# Mutations at an antibody interface with *Thermus* PilW

A tyrosine on a strand of the *Thermus* competence protein PilW lay where the heavy chain (HC) and light chain (LC) of a designed antibody Fv converged. In the starting model, the HC hydrogen-bonded to its backbone while the LC packed around it. All structures and binding effects described here were predicted by computation, and none was measured experimentally.

Target sequence: MAEKGLRLSGTLLGPVSVAILESKEGYLVVPAGSPIPGTEAVVRQVEEGSVTLALKEETLNLSLVQAGGGQ

Starting Fv: VH: QVQLVQSGAEVKKPGASVKVSCKASGYTFTDSYMHWVRQAPGQGLEWMGYIFEGYGYTNYHQNFKDRVTMTRDTSISTAYMELSRLRSDDTAVYYCARLKFWAKKENGLDPWGQGTTVTVSS VL: DIVMSQSPSSLSASVGDRVTITCKSSQSFRYSRRPGILFAWYQQKPGKSPKLLIYWASKRASGVPDRFSGSGSGTDFTLTISSLQPEDFATYYCQQKLPQVTFGQGTKLEIK

Co-folded model of the target and the binder:
Amino acid sequence: MAEKGLRLSGTLLGPVSVAILESKEGYLVVPAGSPIPGTEAVVRQVEEGSVTLALKEETLNLSLVQAGGGQ
Amino acid sequence: QVQLVQSGAEVKKPGASVKVSCKASGYTFTDSYMHWVRQAPGQGLEWMGYIFEGYGYTNYHQNFKDRVTMTRDTSISTAYMELSRLRSDDTAVYYCARLKFWAKKENGLDPWGQGTTVTVSS
Amino acid sequence: DIVMSQSPSSLSASVGDRVTITCKSSQSFRYSRRPGILFAWYQQKPGKSPKLLIYWASKRASGVPDRFSGSGSGTDFTLTISSLQPEDFATYYCQQKLPQVTFGQGTKLEIK
Repeated sequence: MAEKGLRLSGTLLGPVSVAILESKEGYLVVPAGSPIPGTEAVVRQVEEGSVTLALKEETLNLSLVQAGGGQ
Repeated sequence: QVQLVQSGAEVKKPGASVKVSCKASGYTFTDSYMHWVRQAPGQGLEWMGYIFEGYGYTNYHQNFKDRVTMTRDTSISTAYMELSRLRSDDTAVYYCARLKFWAKKENGLDPWGQGTTVTVSS
Repeated sequence: DIVMSQSPSSLSASVGDRVTITCKSSQSFRYSRRPGILFAWYQQKPGKSPKLLIYWASKRASGVPDRFSGSGSGTDFTLTISSLQPEDFATYYCQQKLPQVTFGQGTKLEIK
């Protein structure tokens, strides 16, 4: 998981919402409910500018609003 | 070289089912989605759904979800689309098309199979 | 469902002409840095499978001549052929890849 360096690049809300994920391997467009290829994570929920991932018993949140906190 | 080769033409009666195969070569089958798209005579492209070839996860268009089943056999790099309760307006060319999971370029349906003509005579 | 509306439905043009085909999505994009990433154009010649032409709204697929260009954002996207060649007479489809794929109805480009 960490080696992928997943970041949220966009969200699109609708009857089935979509997250656009970015990693060193490129872009991936996934709907809510979809597994994320190459990981054990599943997209649980997509909101405006954020996505919730389920990883086994844990939850991970990714957000567009935190672009450069390590500056 | 990446190729998708589909099964041959089918003639069916209303109420029957059809199962179209799509054999992939030249790429890692489990790294992609396989999409199914149909085209009725003289009409445009109509998306039916996809299967995630690695895990078997499917996503069907609402118009087909009660009648379509998409499966795959990873041991022979082959995806299948089965459409049941056929009607005359299911007469079309059925295509498979690959979409890579992660893409740095070429992020679209590429390649496409050659198409499988299904004729449903009433 | 999302509707992708192409304009025009058909077009007659001469070799050497500049043509523009437009596509409009019925769904507006919210909170997306890269709305074009979901958008593509395909070319289909009679009796043949579709062929990927443009991906990510503006990037040419391998082997696609540089006379083809794509642009747009939000709900409005265009395909431009800067100098039409005999092999370009075909039907063109836009595509949006939201959780479900939607194609436009097609634009048939014919020789005048």

Numbering runs sequentially along each chain. Antibody residues are marked HC or LC, and unmarked residues, such as that tyrosine, Tyr27, belong to PilW. Each round was compared with the template, the best design up to that point.

## Round 1: HC A103K

HC Ala103, in CDR-H3, formed the backbone hydrogen bond with Tyr27. Replacing it with lysine was predicted to be deleterious. The variant could not be placed reliably on PilW, perhaps because a long side chain was hard to accommodate where the backbones met.

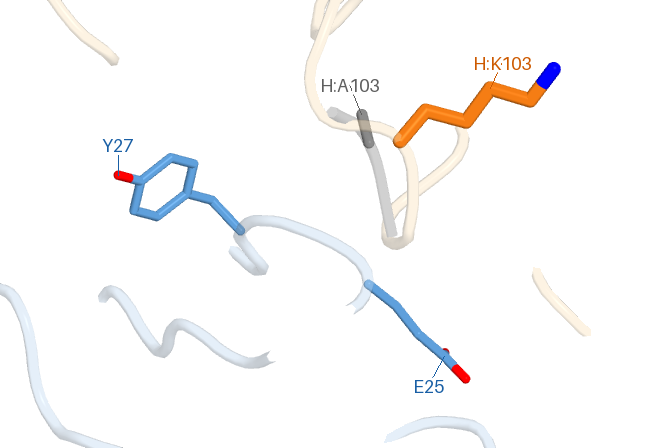
HC A103K is shown near Glu25 and Tyr27, with the old side chain gray, the new one orange and target residues blue. Throughout, dashed lines are the polar contacts of just the one model drawn; some don't hold up in repeat predictions, and the text doesn't count them.

## Round 2: LC Y31F and R33K

In CDR-L1, LC Tyr31 paired with the Thr11 backbone and lay against Glu48 and Gly49, while LC Arg33 grazed Ser9, Leu64 and nearby residues. Together, the mutations were predicted to be neutral and were not kept. LC Phe31 preserved the tyrosine's contacts, both new residues reached Leu64, and LC Lys33 bonded to the Ser9 and Val65 backbones. The added contacts brought no evident advantage.

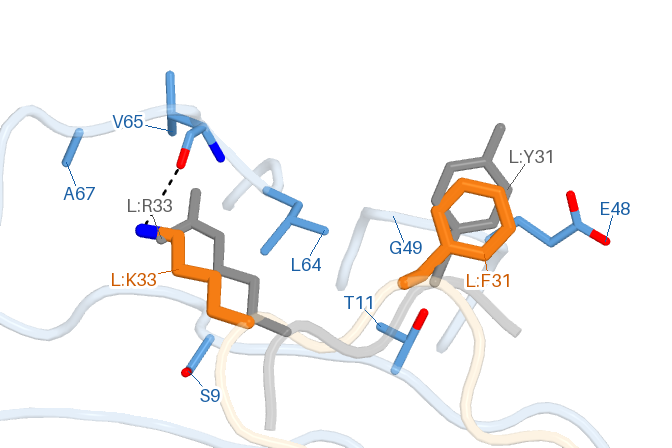
LC Y31F and R33K are shown with Ser9, Thr11, Glu48, Leu64 and Val65.

## Round 3: HC W102F and K104H

HC Trp102 nestled among Leu6, Leu21, Ser23 and the stretch from Glu25 to Leu28, and hydrogen-bonded to the Pro37 backbone. HC Lys104 bonded to the Lys24 backbone and rested on Glu25. The double mutant ranked lower, with no dependable binding geometry. Phenylalanine lacks the indole NH and fills less space, a plausible cause, although the histidine may have contributed.

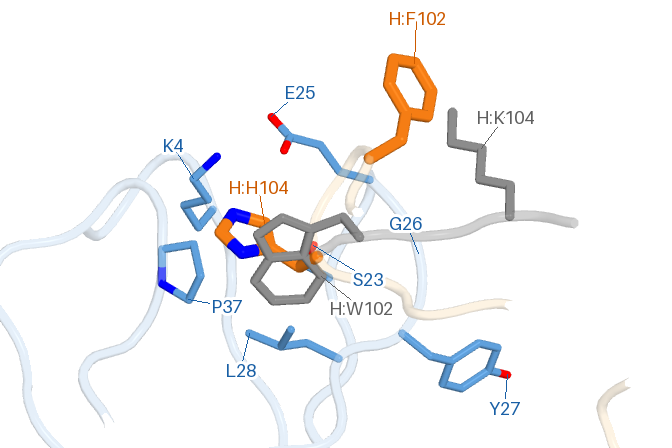
HC W102F and K104H are laid onto the template's pose near Glu25, Tyr27, Leu28 and Pro37.

## Round 4: HC W102F and LC R34K

The same replacement of HC Trp102 was paired with mutation of LC Arg34, which lay against Tyr27 and hydrogen-bonded to it. The result was a predicted loss. The modelled complex was uncertain, and either mutation might have loosened the hold around Tyr27.

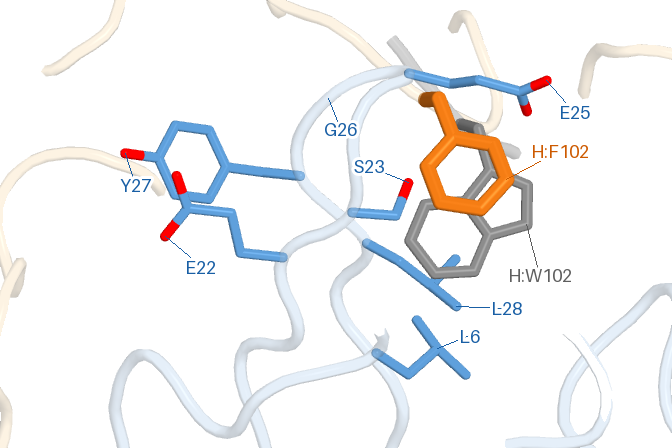
HC W102F is shown with Leu6, Ser23, Tyr27 and Leu28.

## Round 5: HC A103M

Methionine replaced HC Ala103, the backbone partner of Tyr27. This variant was expected to be a weaker binder, and its placement was unresolved. Since charged and nonpolar replacements had both ranked lower, size seemed a likelier obstacle than charge.

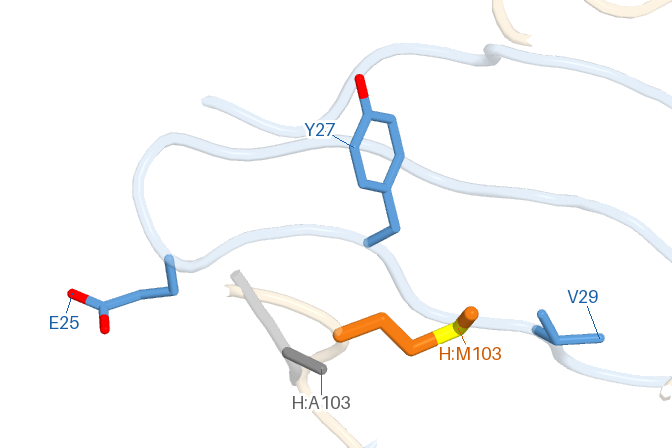
HC A103M is shown beside Glu25, Tyr27 and Val29.

## Round 6: HC Y33D and F101A

HC Tyr33, in CDR-H1, only brushed Leu28, Val29, Val30 and Ser34, while HC Phe101 rested on Pro37. Mutating both gave a predicted gain and a new template. HC Asp33 made no persistent target contact, HC Ala101 still met Pro37, and HC Phe52 lost contact with Pro35. Removing aromatic bulk may have eased crowding, but this round could not apportion the credit.

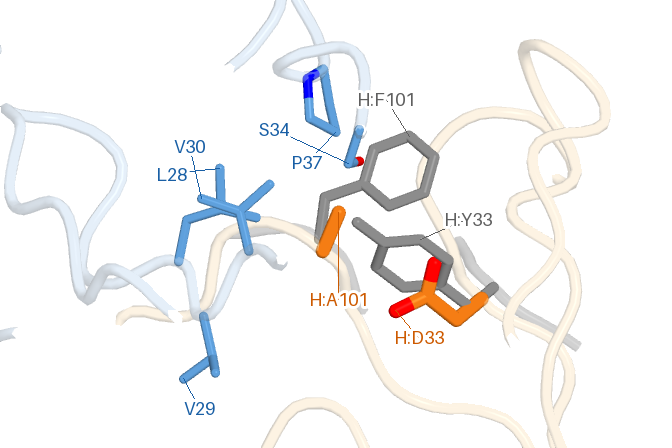
HC Y33D and F101A are shown with Leu28, Val29, Val30, Ser34 and Pro37.

## Round 7: HC W102T and LC P99W

HC Trp102 now also packed against Glu22 and Pro37, and LC Pro99, in CDR-L3, covered Val16, Val18 and Pro31. Their joint replacement produced a large predicted loss, with no trustworthy pose. Threonine probably left the tryptophan's site underfilled, while the new LC tryptophan may have been too bulky.

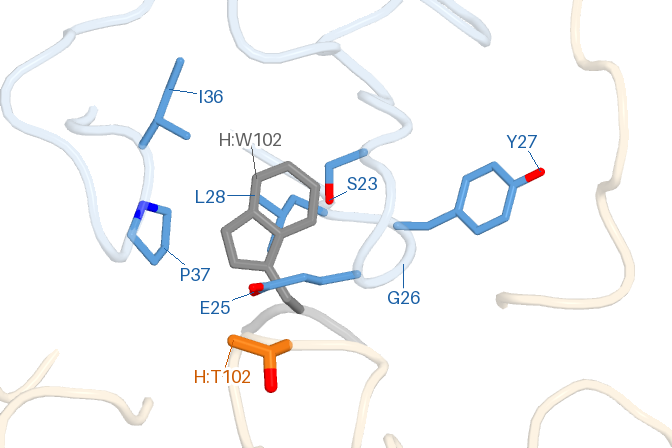
HC W102T is shown with Ser23, Tyr27, Leu28 and Pro37.

## Round 8: HC F52L

HC Phe52, in CDR-H2, touched Pro37 in the template. The leucine variant ranked higher and was carried forward. HC Leu52 packed against Pro35 instead, and HC Tyr55 gained a hydrogen bond to the Ile36 backbone. The smaller hydrophobic residue may have let CDR-H2 settle better against this proline-rich loop.

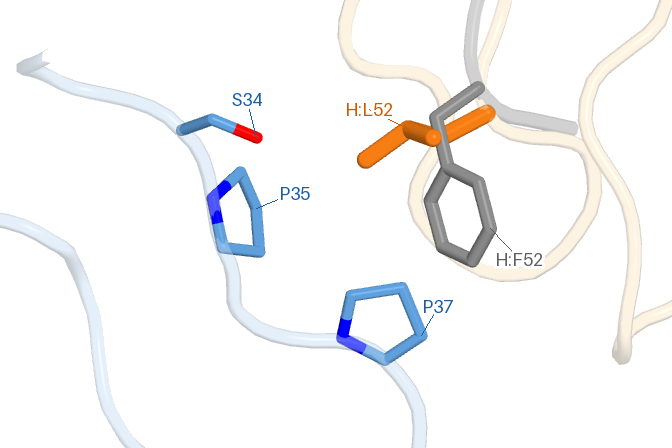
HC F52L is shown beside Ser34, Pro35 and Pro37.

## Round 9: LC P99A

Alanine replaced LC Pro99 over Val16, Val18 and Pro31. The mutation was predicted to be beneficial and entered the template. LC Ala99 retained Val16 and Pro31 but gave up Val18, so contacts alone did not explain the gain. Release of proline's backbone constraint was one possibility.

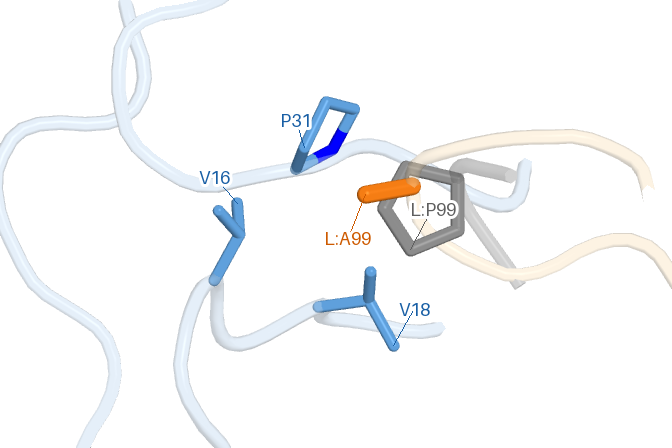
LC P99A is shown with Val16, Val18 and Pro31.

## Round 10: LC Y31H and R33H

By now LC Tyr31 hydrogen-bonded to Glu48 as well as Thr11, and LC Arg33 paired with the Ser9 backbone. Histidines at both positions left the ranking about level, and the template stood. LC His31 held Glu48 and LC His33 met Leu64, but the backbone pairings disappeared, suggesting that they were dispensable or compensated for.

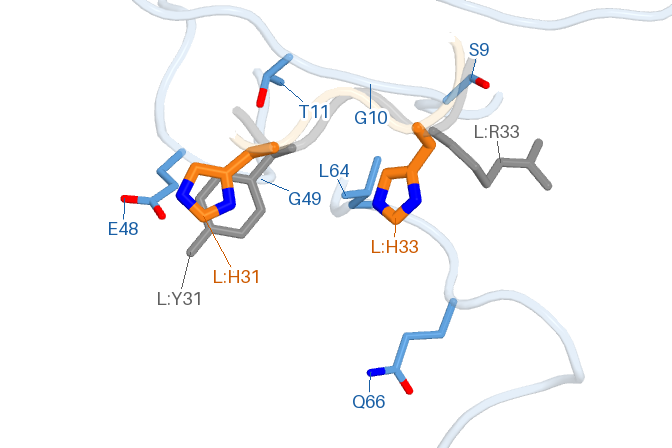
LC Y31H and R33H are shown with Ser9, Thr11, Glu48 and Leu64.

## Round 11: LC R30K

LC Arg30 formed a salt bridge with Glu48. Lysine was predicted to be neutral and was not adopted. It merely grazed Leu12, and both the bridge and the bond from LC Arg33 to Ser9 were lost. Competition from water may have made the bridge worth little.

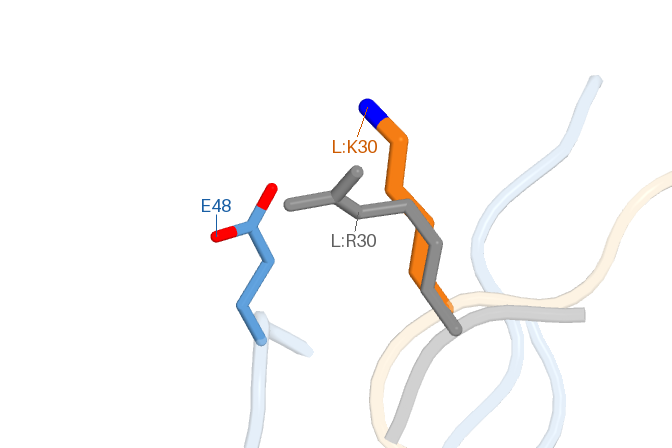
LC R30K is shown with Glu48.

## Round 12: LC F29N

LC Phe29 lay against Leu12. Asparagine brought neither a predicted gain nor a loss, leaving the template unchanged. It also packed against Leu12, so the contact apparently needed no aromatic ring.

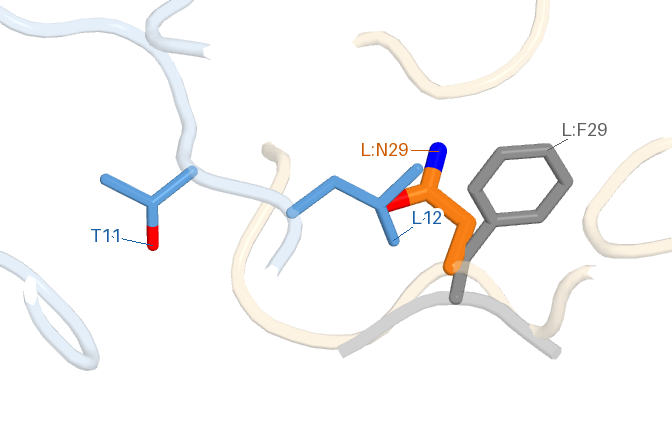
LC F29N is shown beside Thr11 and Leu12.

## Round 13: LC Y31T

Threonine replaced LC Tyr31, the partner of Thr11 and Glu48. The variant ranked alongside the template without displacing it. LC Thr31 only skimmed Ser9, Gly10, Thr11 and Ile20, and LC Arg33 lost its Ser9 bond, again suggesting that these contacts contributed little.

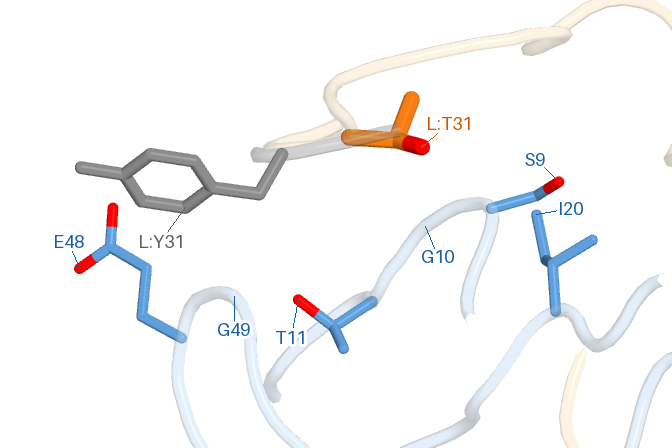
LC Y31T is shown with Ser9, Thr11, Ile20 and Glu48.

## Round 14: HC A101F

HC Ala101, which touched Pro37, was returned to phenylalanine. The revertant was expected to be a weaker binder, so alanine stayed. HC Phe101 reached Pro37, but HC Trp102 no longer packed there, suggesting competition between the rings. This comparison supported a benefit from alanine itself, while the contribution of HC Y33D remained unknown.

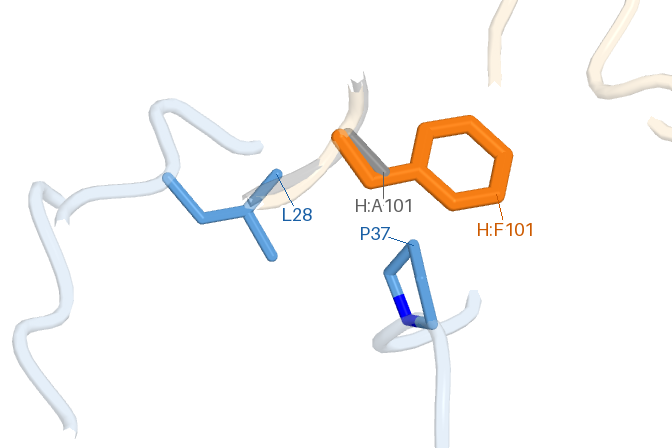
HC A101F is shown with Leu28 and Pro37.

## Round 15: HC K104S

HC Lys104 engaged the Lys24 backbone and lay along Glu25. Shortening it to serine was predicted to be neutral, and lysine was retained. HC Ser104 made only glancing contact with Glu25 and Gly26, while LC Arg33 gained packing against Ser9. The long cationic side chain thus appeared unnecessary.

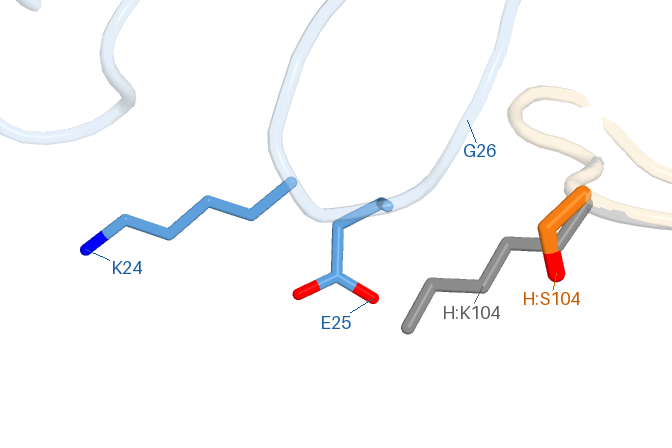
HC K104S is shown beside Lys24, Glu25 and Gly26.

## Round 16: LC R33N

LC Arg33 bonded to Ser9 backbone to backbone. With asparagine, the design ranked about the same, and the template was kept. LC Asn33 preserved that bond and added another to the Val65 backbone. A main-chain interaction plausibly made few demands on the side chain.

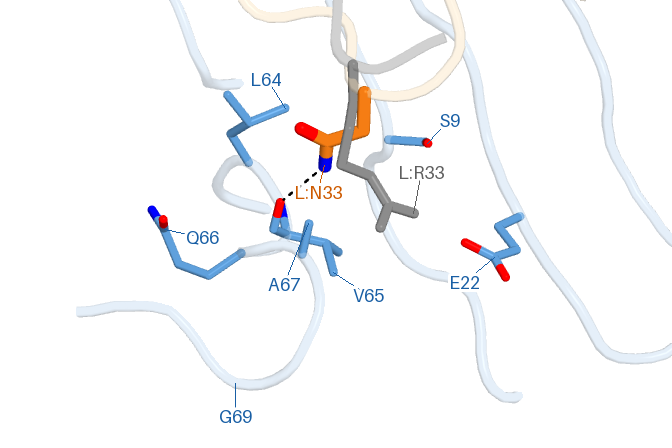
LC R33N is shown with Ser9, Leu64 and Val65.

## The design combining HC Y33D, F52L and F101A with LC P99A

The template from round 9 was the best overall and ranked far higher than the starting Fv, with a confidently predicted interface.

Final Fv: VH: QVQLVQSGAEVKKPGASVKVSCKASGYTFTDSDMHWVRQAPGQGLEWMGYILEGYGYTNYHQNFKDRVTMTRDTSISTAYMELSRLRSDDTAVYYCARLKAWAKKENGLDPWGQGTTVTVSS VL: DIVMSQSPSSLSASVGDRVTITCKSSQSFRYSRRPGILFAWYQQKPGKSPKLLIYWASKRASGVPDRFSGSGSGTDFTLTISSLQPEDFATYYCQQKLAQVTFGQGTKLEIK

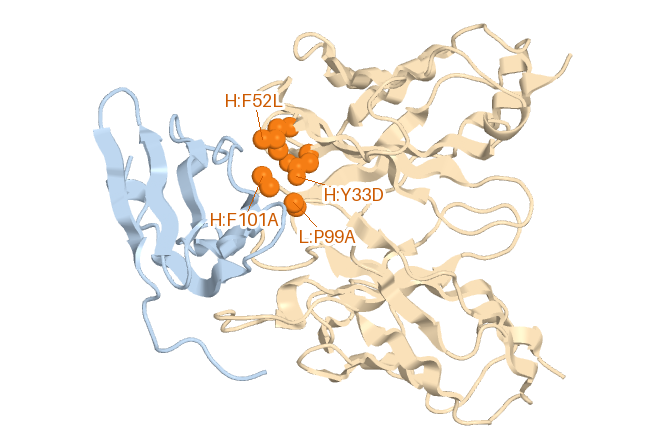
The final complex is shown with PilW pale blue, the Fv pale orange and the mutated side chains as orange spheres.

The predictions favored an interface centered on Tyr27 and the loop from Pro35 to Thr39. Tryptophan appeared best suited to HC 102, offering broad packing and a hydrogen bond to Pro37. Every variant lacking it ranked lower, although it was never mutated alone. Alanine was preferred on either side, at HC 101 and HC 103. Leucine outranked phenylalanine at HC 52, and alanine outranked proline at LC 99.

In the model, HC Tyr55 and HC Tyr57 covered the Pro35 loop, while LC Arg34, LC Ile37 and LC Trp56 surrounded Tyr27, but their individual requirements were untested. LC positions 29, 30, 31 and 33 and HC 104 tolerated substitution, even when polar contacts were lost. Overall, the predictions favored keeping the central tryptophan with small neighbors and compact nonpolar residues at HC 52 and LC 99, and avoiding long or bulky side chains at HC 101 and HC 103.